Mutational analysis of a minibinder against an AlpA family transcriptional regulator

The site on this Burkholderiales AlpA family transcriptional regulator poses a mixed chemical problem. Its helices expose aromatic and small aliphatic side chains beside basic ones, while its loops carry both positive and negative charges. A binder has to cover the nonpolar surface while accommodating the charged groups around it. All structures and binding effects described here are computed, and none has been tested experimentally.

Target sequence: MNPPTQITYPAGALLRVSQICRNTKTGQPGLLPINRATWYKWIAAGRVPEGRKLGEKTTVWPIEQVLNIGHAADA

Starting minibinder, 83 residues: GPLIPLSDEDKELINFAKDQLEDFHDEYAAENPDYKEKIKLVKKLGKLIHKTVVKTLRKTGSAKAFMNEFERLMKLLKKKIAQ

Co-folded model of the target and the binder:
Amino acid sequence: MNPPTQITYPAGALLRVSQICRNTKTGQPGLLPINRATWYKWIAAGRVPEGRKLGEKTTVWPIEQVLNIGHAADA
Amino acid sequence: GPLIPLSDEDKELINFAKDQLEDFHDEYAAENPDYKEKIKLVKKLGKLIHKTVVKTLRKTGSAKAFMNEFERLMKLLKKKIAQ
């Protein structure tokens, strides 16, 4: 049995909030250990840039932006 | 002019704000059961806040603008009912 594989994304990957944040209702993990409420509060505070529309249905953030926030929180 | 289409993430944000306002109303009512006029005011102003921030999102397409306006209006609501 191999150990669980870390979720990895290619450079430049565009992520939706469902991929970034933990889903508190289902327990599904996200790239960061935070929920969507925290994510949107961070956007309001200017810690996170707002997402970019990808067509009409989808809002995305580049993975480098998401990971930079995680590293800043560790510092 | 035409309104900006709402992504699924935008719709989740709209529902998030609605849930926050409902939770605020329910908590206020539970903590202050005898303040019937203020409970009604919280409900009325909460609906106006939600409508306003949804318009902001549809006009601007900006989750940041939405959240900043929502937080500003929520702060004003809390001040209003504290008087």

The binder meets the target through its first and third helices and the loops leading into them. Each design is made from, and compared with, the best design so far, called the reference. Mutations always refer to binder residues.

Design 1. D8→Y and D10→S remove first-helix carboxylates that form salt bridges with target R16 and K53, respectively. The design is predicted to bind more weakly than the starting reference. It has no reliable binding geometry, but lost charge pairing at either position is a plausible cause.

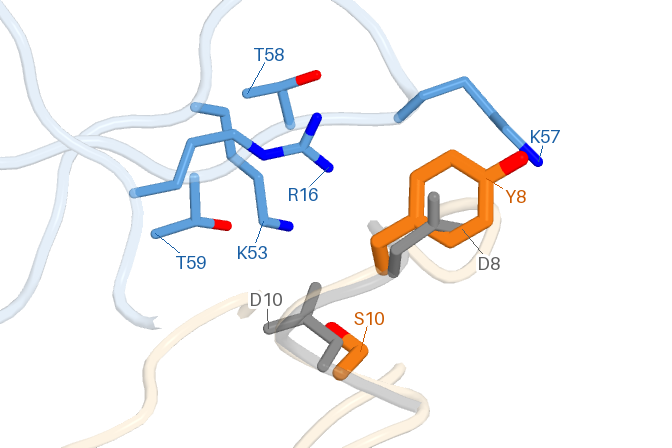
D8→Y and D10→S overlaid on the reference pose near target R16, K53 and K57, with old side chains gray, new ones orange and target residues blue. The close-ups each come from a single predicted structure, whose polar contacts are dashed; some don't hold up in repeat predictions, and the text doesn't count them.

Design 2. Q20→E changes a residue with no persistent target contact, and E71→M changes one that grazes target K41 and A44. The modelled interaction gets stronger, and this design becomes the reference. Binder E20 makes no lasting contact and M71 only brushes target A44, while binder A63 now rests against target Y40. These small shifts do not clearly explain the gain.

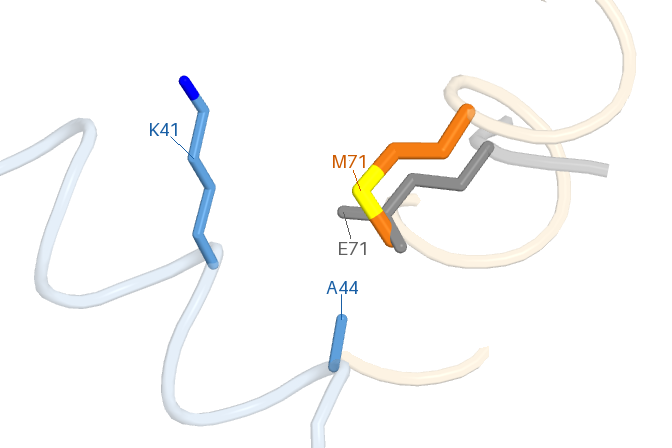
E71→M beside target K41 and A44.

Design 3. E9→F and E12→W put aromatic rings in the first helix. Binder E9 pairs with target R16 and hydrogen-bonds to the backbone of target T59, while binder E12 pairs with target R36. The design comes out far behind in the prediction. Its placement is uncertain, but neither ring can replace a salt bridge, which probably contributes.

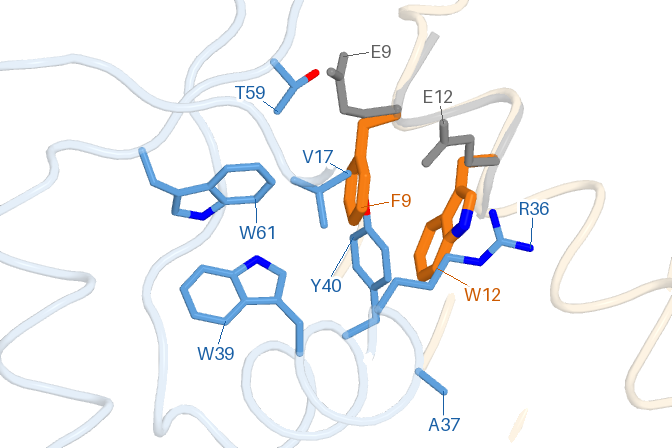
E9→F and E12→W overlaid on the reference pose near target R36, Y40 and T59.

Design 4. L13→D and N68→Y replace residues that lie against target Y40 and A44, respectively. Predicted binding is much weaker, and no dependable pose emerges. A carboxylate is likely a poor substitute for leucine against an aromatic ring, and the tyrosine may add crowding.

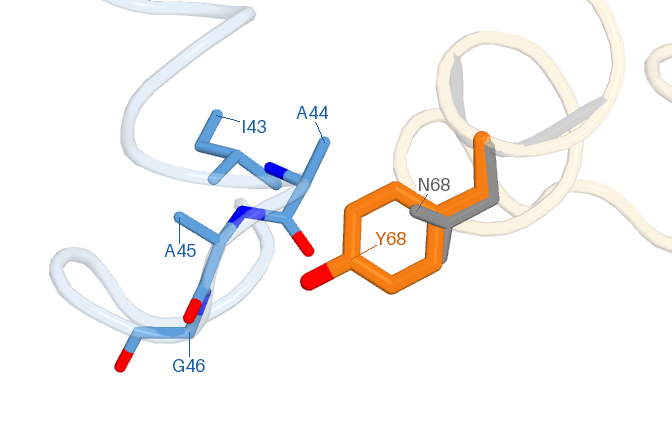
N68→Y superimposed on the reference pose beside target I43, A44 and G46.

Design 5. S7→D alters a loop serine that nestles among target K53, K57 and T58 and hydrogen-bonds to T59. F16→W enlarges a ring that touches target A37. The modelled interaction gets weaker. The new contacts cannot be assigned reliably, though either larger side chain may fit less well.

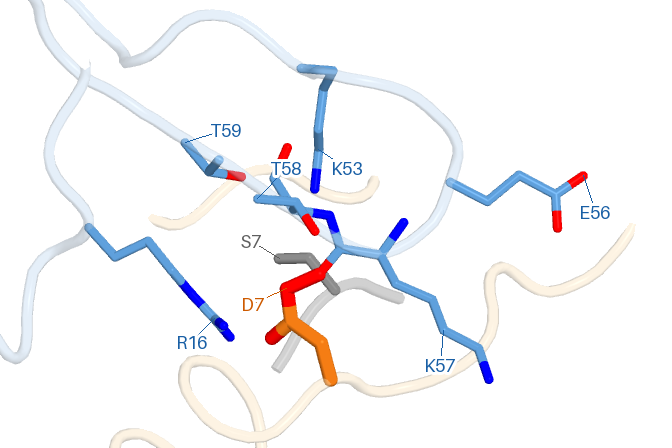
S7→D among target K53, K57, T58 and T59.

Design 6. L13→H and N68→Y change the residues contacting target Y40 and A44. This design falls behind in the prediction and lacks a well-defined pose. It differs from design 4 only at position 13 and loses less, suggesting that histidine is tolerated better than aspartate beside target Y40.

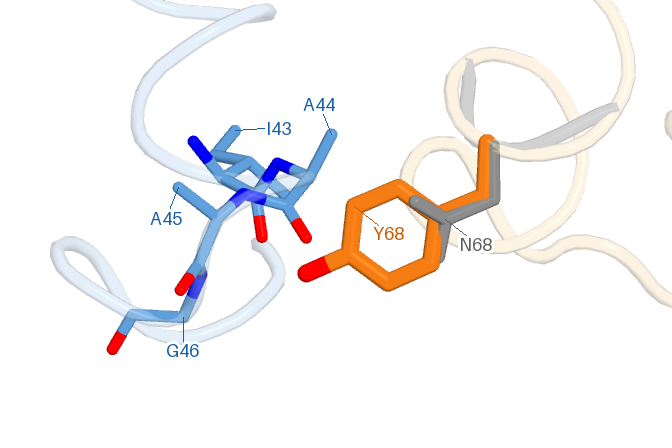
N68→Y overlaid on the reference pose near target I43, A44 and A45.

Design 7. I4→K replaces a loop residue in marginal contact with target K53, and E9→A truncates the glutamate that engages target R16 and T59. The design is predicted to bind far more weakly, with no settled geometry. Loss of the glutamate's polar bonds is a likely reason, although the new lysine could also repel target K53.

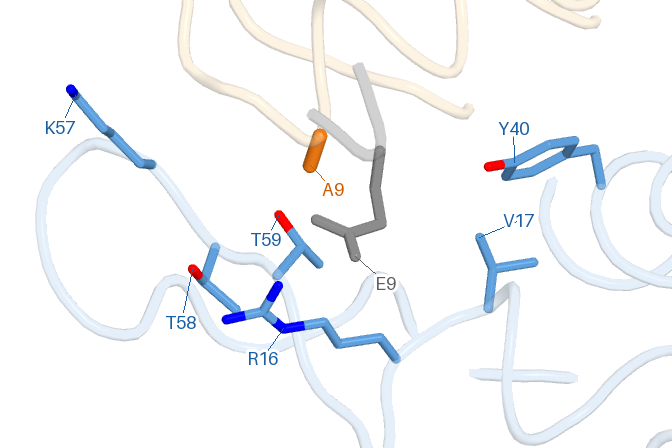
E9→A near target R16, V17 and T59.

Design 8. P5→R replaces a proline resting on target E56, and E12→Y replaces the salt-bridge partner of target R36. Predicted binding is essentially unchanged, and the reference is kept. Binder R5 forms a salt bridge with target E56, and binder Y12 lies against target R36 and Y40. Binder E9 gains a hydrogen bond to target Y40, but binder S7 loses its contacts with target K53, T58 and T59, so gains and losses may cancel.

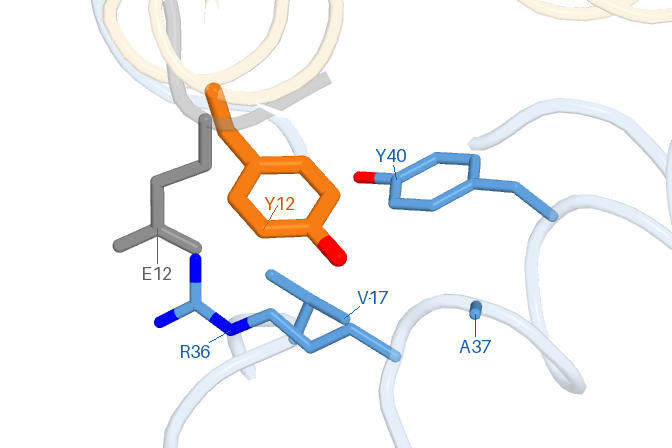
E12→Y beside target R36, A37 and Y40.

Design 9. S62→G removes a serine that hydrogen-bonds to target E50, and N68→Q lengthens the side chain against target A44. The modelled interaction weakens, and the binder cannot be placed with confidence. A lost hydrogen bond, a more flexible loop or a poorer fit of the longer amide could each be responsible.

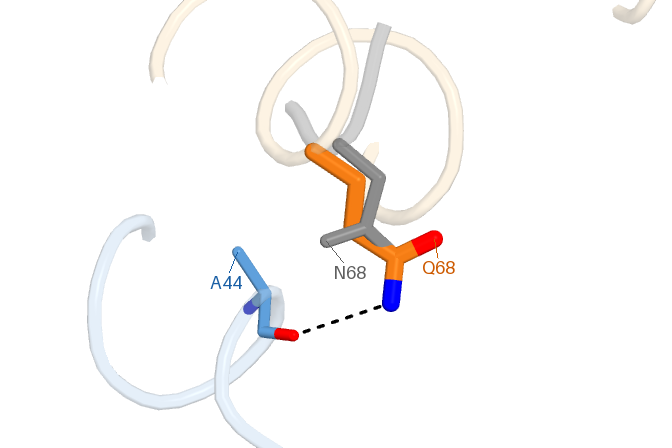
N68→Q next to target A44.

Design 10. S7→R changes the serine beside target K53, K57 and T59, while D19→Y changes a residue without stable target contact. The prediction puts this design far behind, with no trustworthy pose. A long, positive side chain beside the target's lysines is the more obvious liability, though its effect is not isolated.

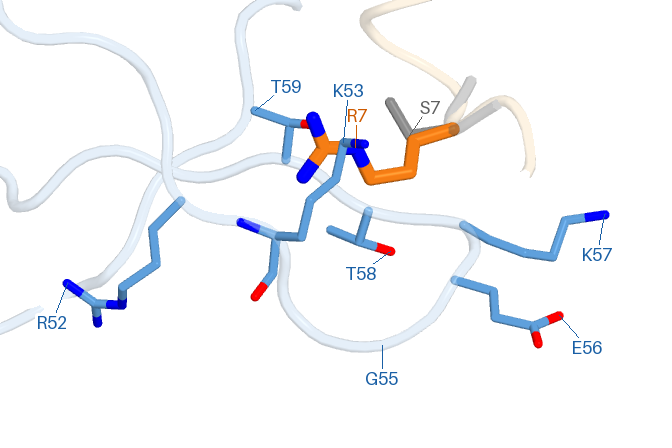
S7→R superimposed on the reference pose near target K53, E56 and K57.

Design 11. E9→N shortens and neutralizes the partner of target R16, and K64→Q replaces a lysine lying along target I43, A44 and E50. Much weaker binding is predicted, and the geometry is unresolved. Asparagine is polar but lacks glutamate's charge and reach, which may matter alongside any packing lost at position 64.

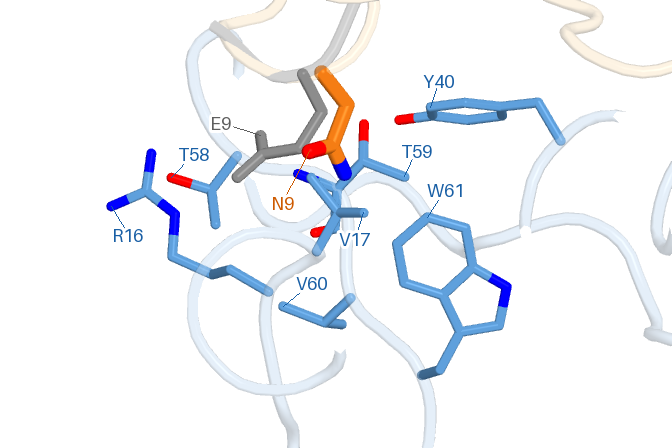
E9→N overlaid on the reference pose near target R16, V17 and T59.

Design 12. D19→W alters a position with no regular target partner, and N68→Y alters the contact with target A44. The modelled interaction gets much weaker and yields no reliable pose. Every design containing N68→Y falls behind, consistent with limited room there, but that mutation is never tested alone.

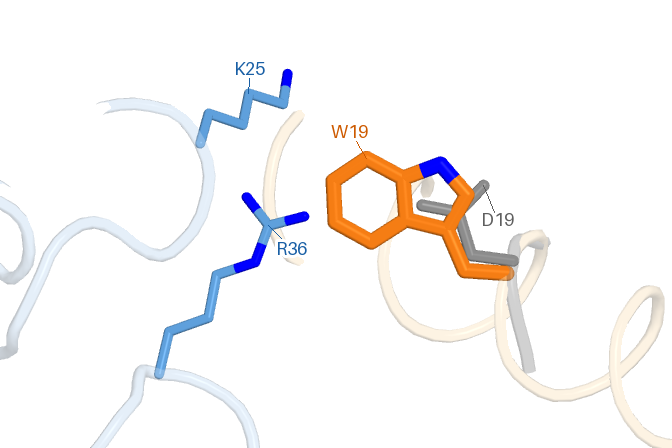
D19→W superimposed on the reference pose near target K25 and R36.

Design 13. G61→I adds a branched side chain to a loop that skims target E50 and K53. A63→N replaces the alanine touching target Y40. The design comes out far behind in the prediction, with its placement undetermined. Isoleucine may distort the loop, or the polar amide may suit the nonpolar surface poorly.

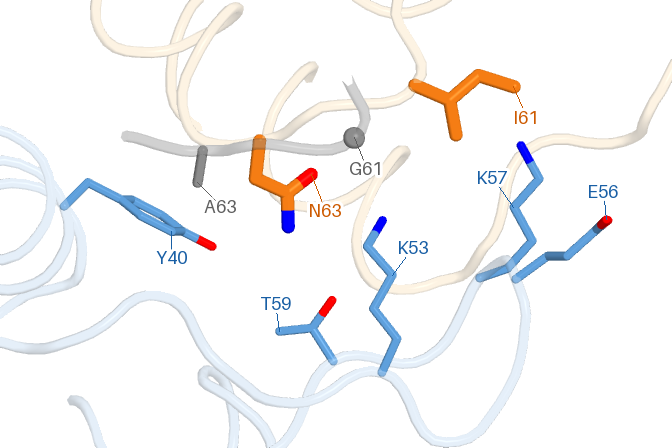
G61→I and A63→N near target Y40, K53 and T59.

Design 14. E9→Y replaces the glutamate bonded to target R16 and T59, and S62→H replaces the serine bonded to target E50. The design is predicted to bind much more weakly, and its contacts are uncertain. The result fits a need for glutamate at position 9, although the histidine may share the cost.

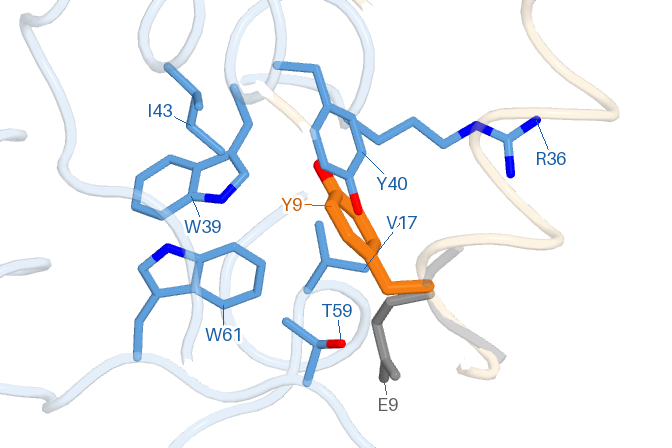
E9→Y overlaid on the reference pose near target V17, Y40, T59 and W61.

Design 15. P5→E changes the proline against target E56, and D23→K reverses a charge that has no consistent target contact. The design is about level in the prediction, so the reference stands. Binder K23 finds no partner, and binder E5 sits near the like-charged target E56. Exposure to solvent may soften that repulsion.

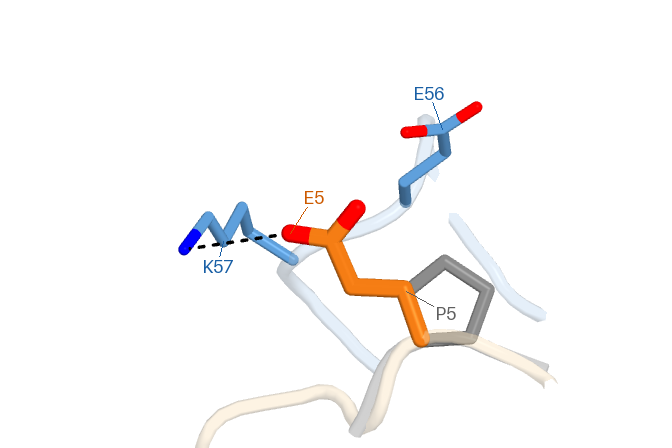
P5→E beside target E56 and K57.

Design 16. Y35→E changes a loop residue with no sustained target contact, and A63→M extends the alanine that touches target Y40. The design is predicted to bind far more tightly and becomes the reference. Binder M63 lies against target I43 and W61, and the backbones of binder M63 and K64 hydrogen-bond to target E50. Binder F16 also reaches target Y40, and the binder's P5 backbone bonds to target K53. Because binder E35 makes no lasting contact, methionine filling a hydrophobic patch is the likelier explanation, though the mutations are not tested separately.

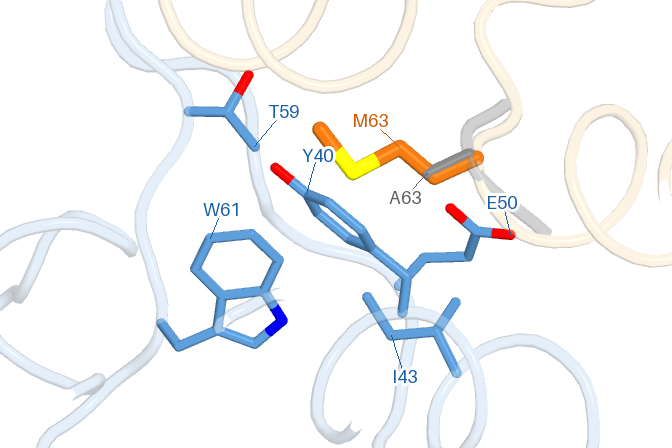
A63→M among target Y40, I43, E50 and W61.

Design 17. S7→D and F16→W are applied to the new reference, where the serine contacts target K53, K57, T58 and T59 and the phenylalanine covers target A37 and Y40. The modelled interaction gets much weaker. Binder D7 gains a salt bridge with target K53 and still bonds to T59, while binder W16 adds contact with target R36. However, binder P5 loses its hold on target K53 and E56, and binder N68 loses a hydrogen bond to the target's A44 backbone. As may be true in design 5, the larger side chains could disturb how the whole binder sits.

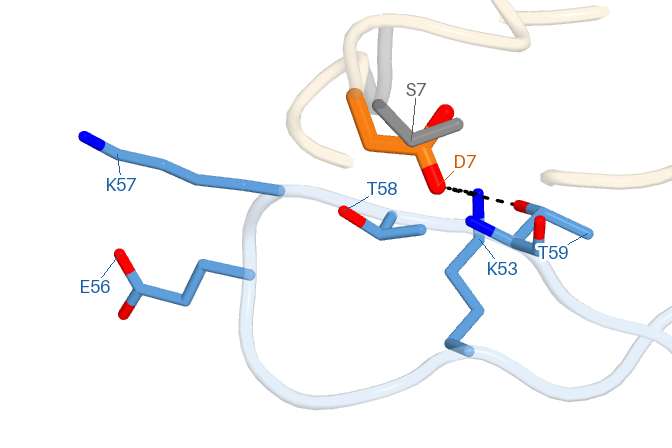
S7→D near target K53, E56, K57 and T59.

Design 16 is the best overall and is predicted to bind far more tightly than the starting binder. It carries Q20→E, Y35→E, A63→M and E71→M.

Final sequence: GPLIPLSDEDKELINFAKDELEDFHDEYAAENPDEKEKIKLVKKLGKLIHKTVVKTLRKTGSMKAFMNEFMRLMKLLKKKIAQ

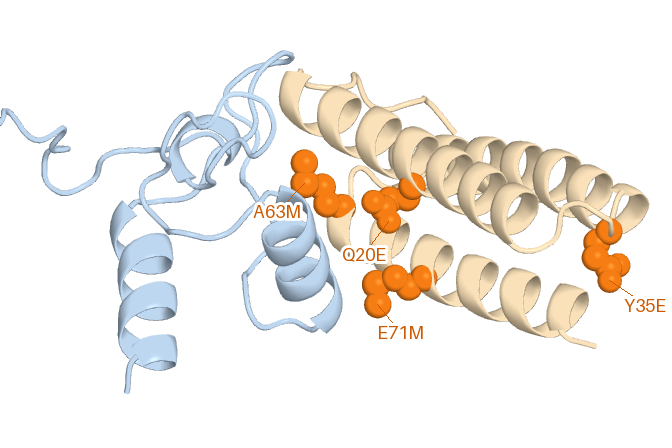
The final complex, with the target pale blue, the binder pale orange and side chains that differ from the start as orange spheres.

The predictions favor a binder that pairs acidic residues with the target's basic ones and covers the neighboring nonpolar surface. Since all mutations come in pairs, preferences at single positions are inferences. Glutamate at binder position 9, engaging target R16 and T59, has the most support, as every design that replaces it falls far behind. Binder D10 and E12 pair with target K53 and R36, although position 12 accepts tyrosine alongside P5→R. For nonpolar packing, the favored arrangement places binder M63 against target I43 and W61, with binder L13, F16 and M67 around target Y40. Compact polar side chains appear to suit binder positions 7, 62 and 68, which bond to target T59, E50 and A44, respectively, while position 5 tolerates either charge. The predictions argue against removing the acidic cluster at binder positions 8 to 10, putting a polar or charged group at 13, or adding bulk at 7 and 68.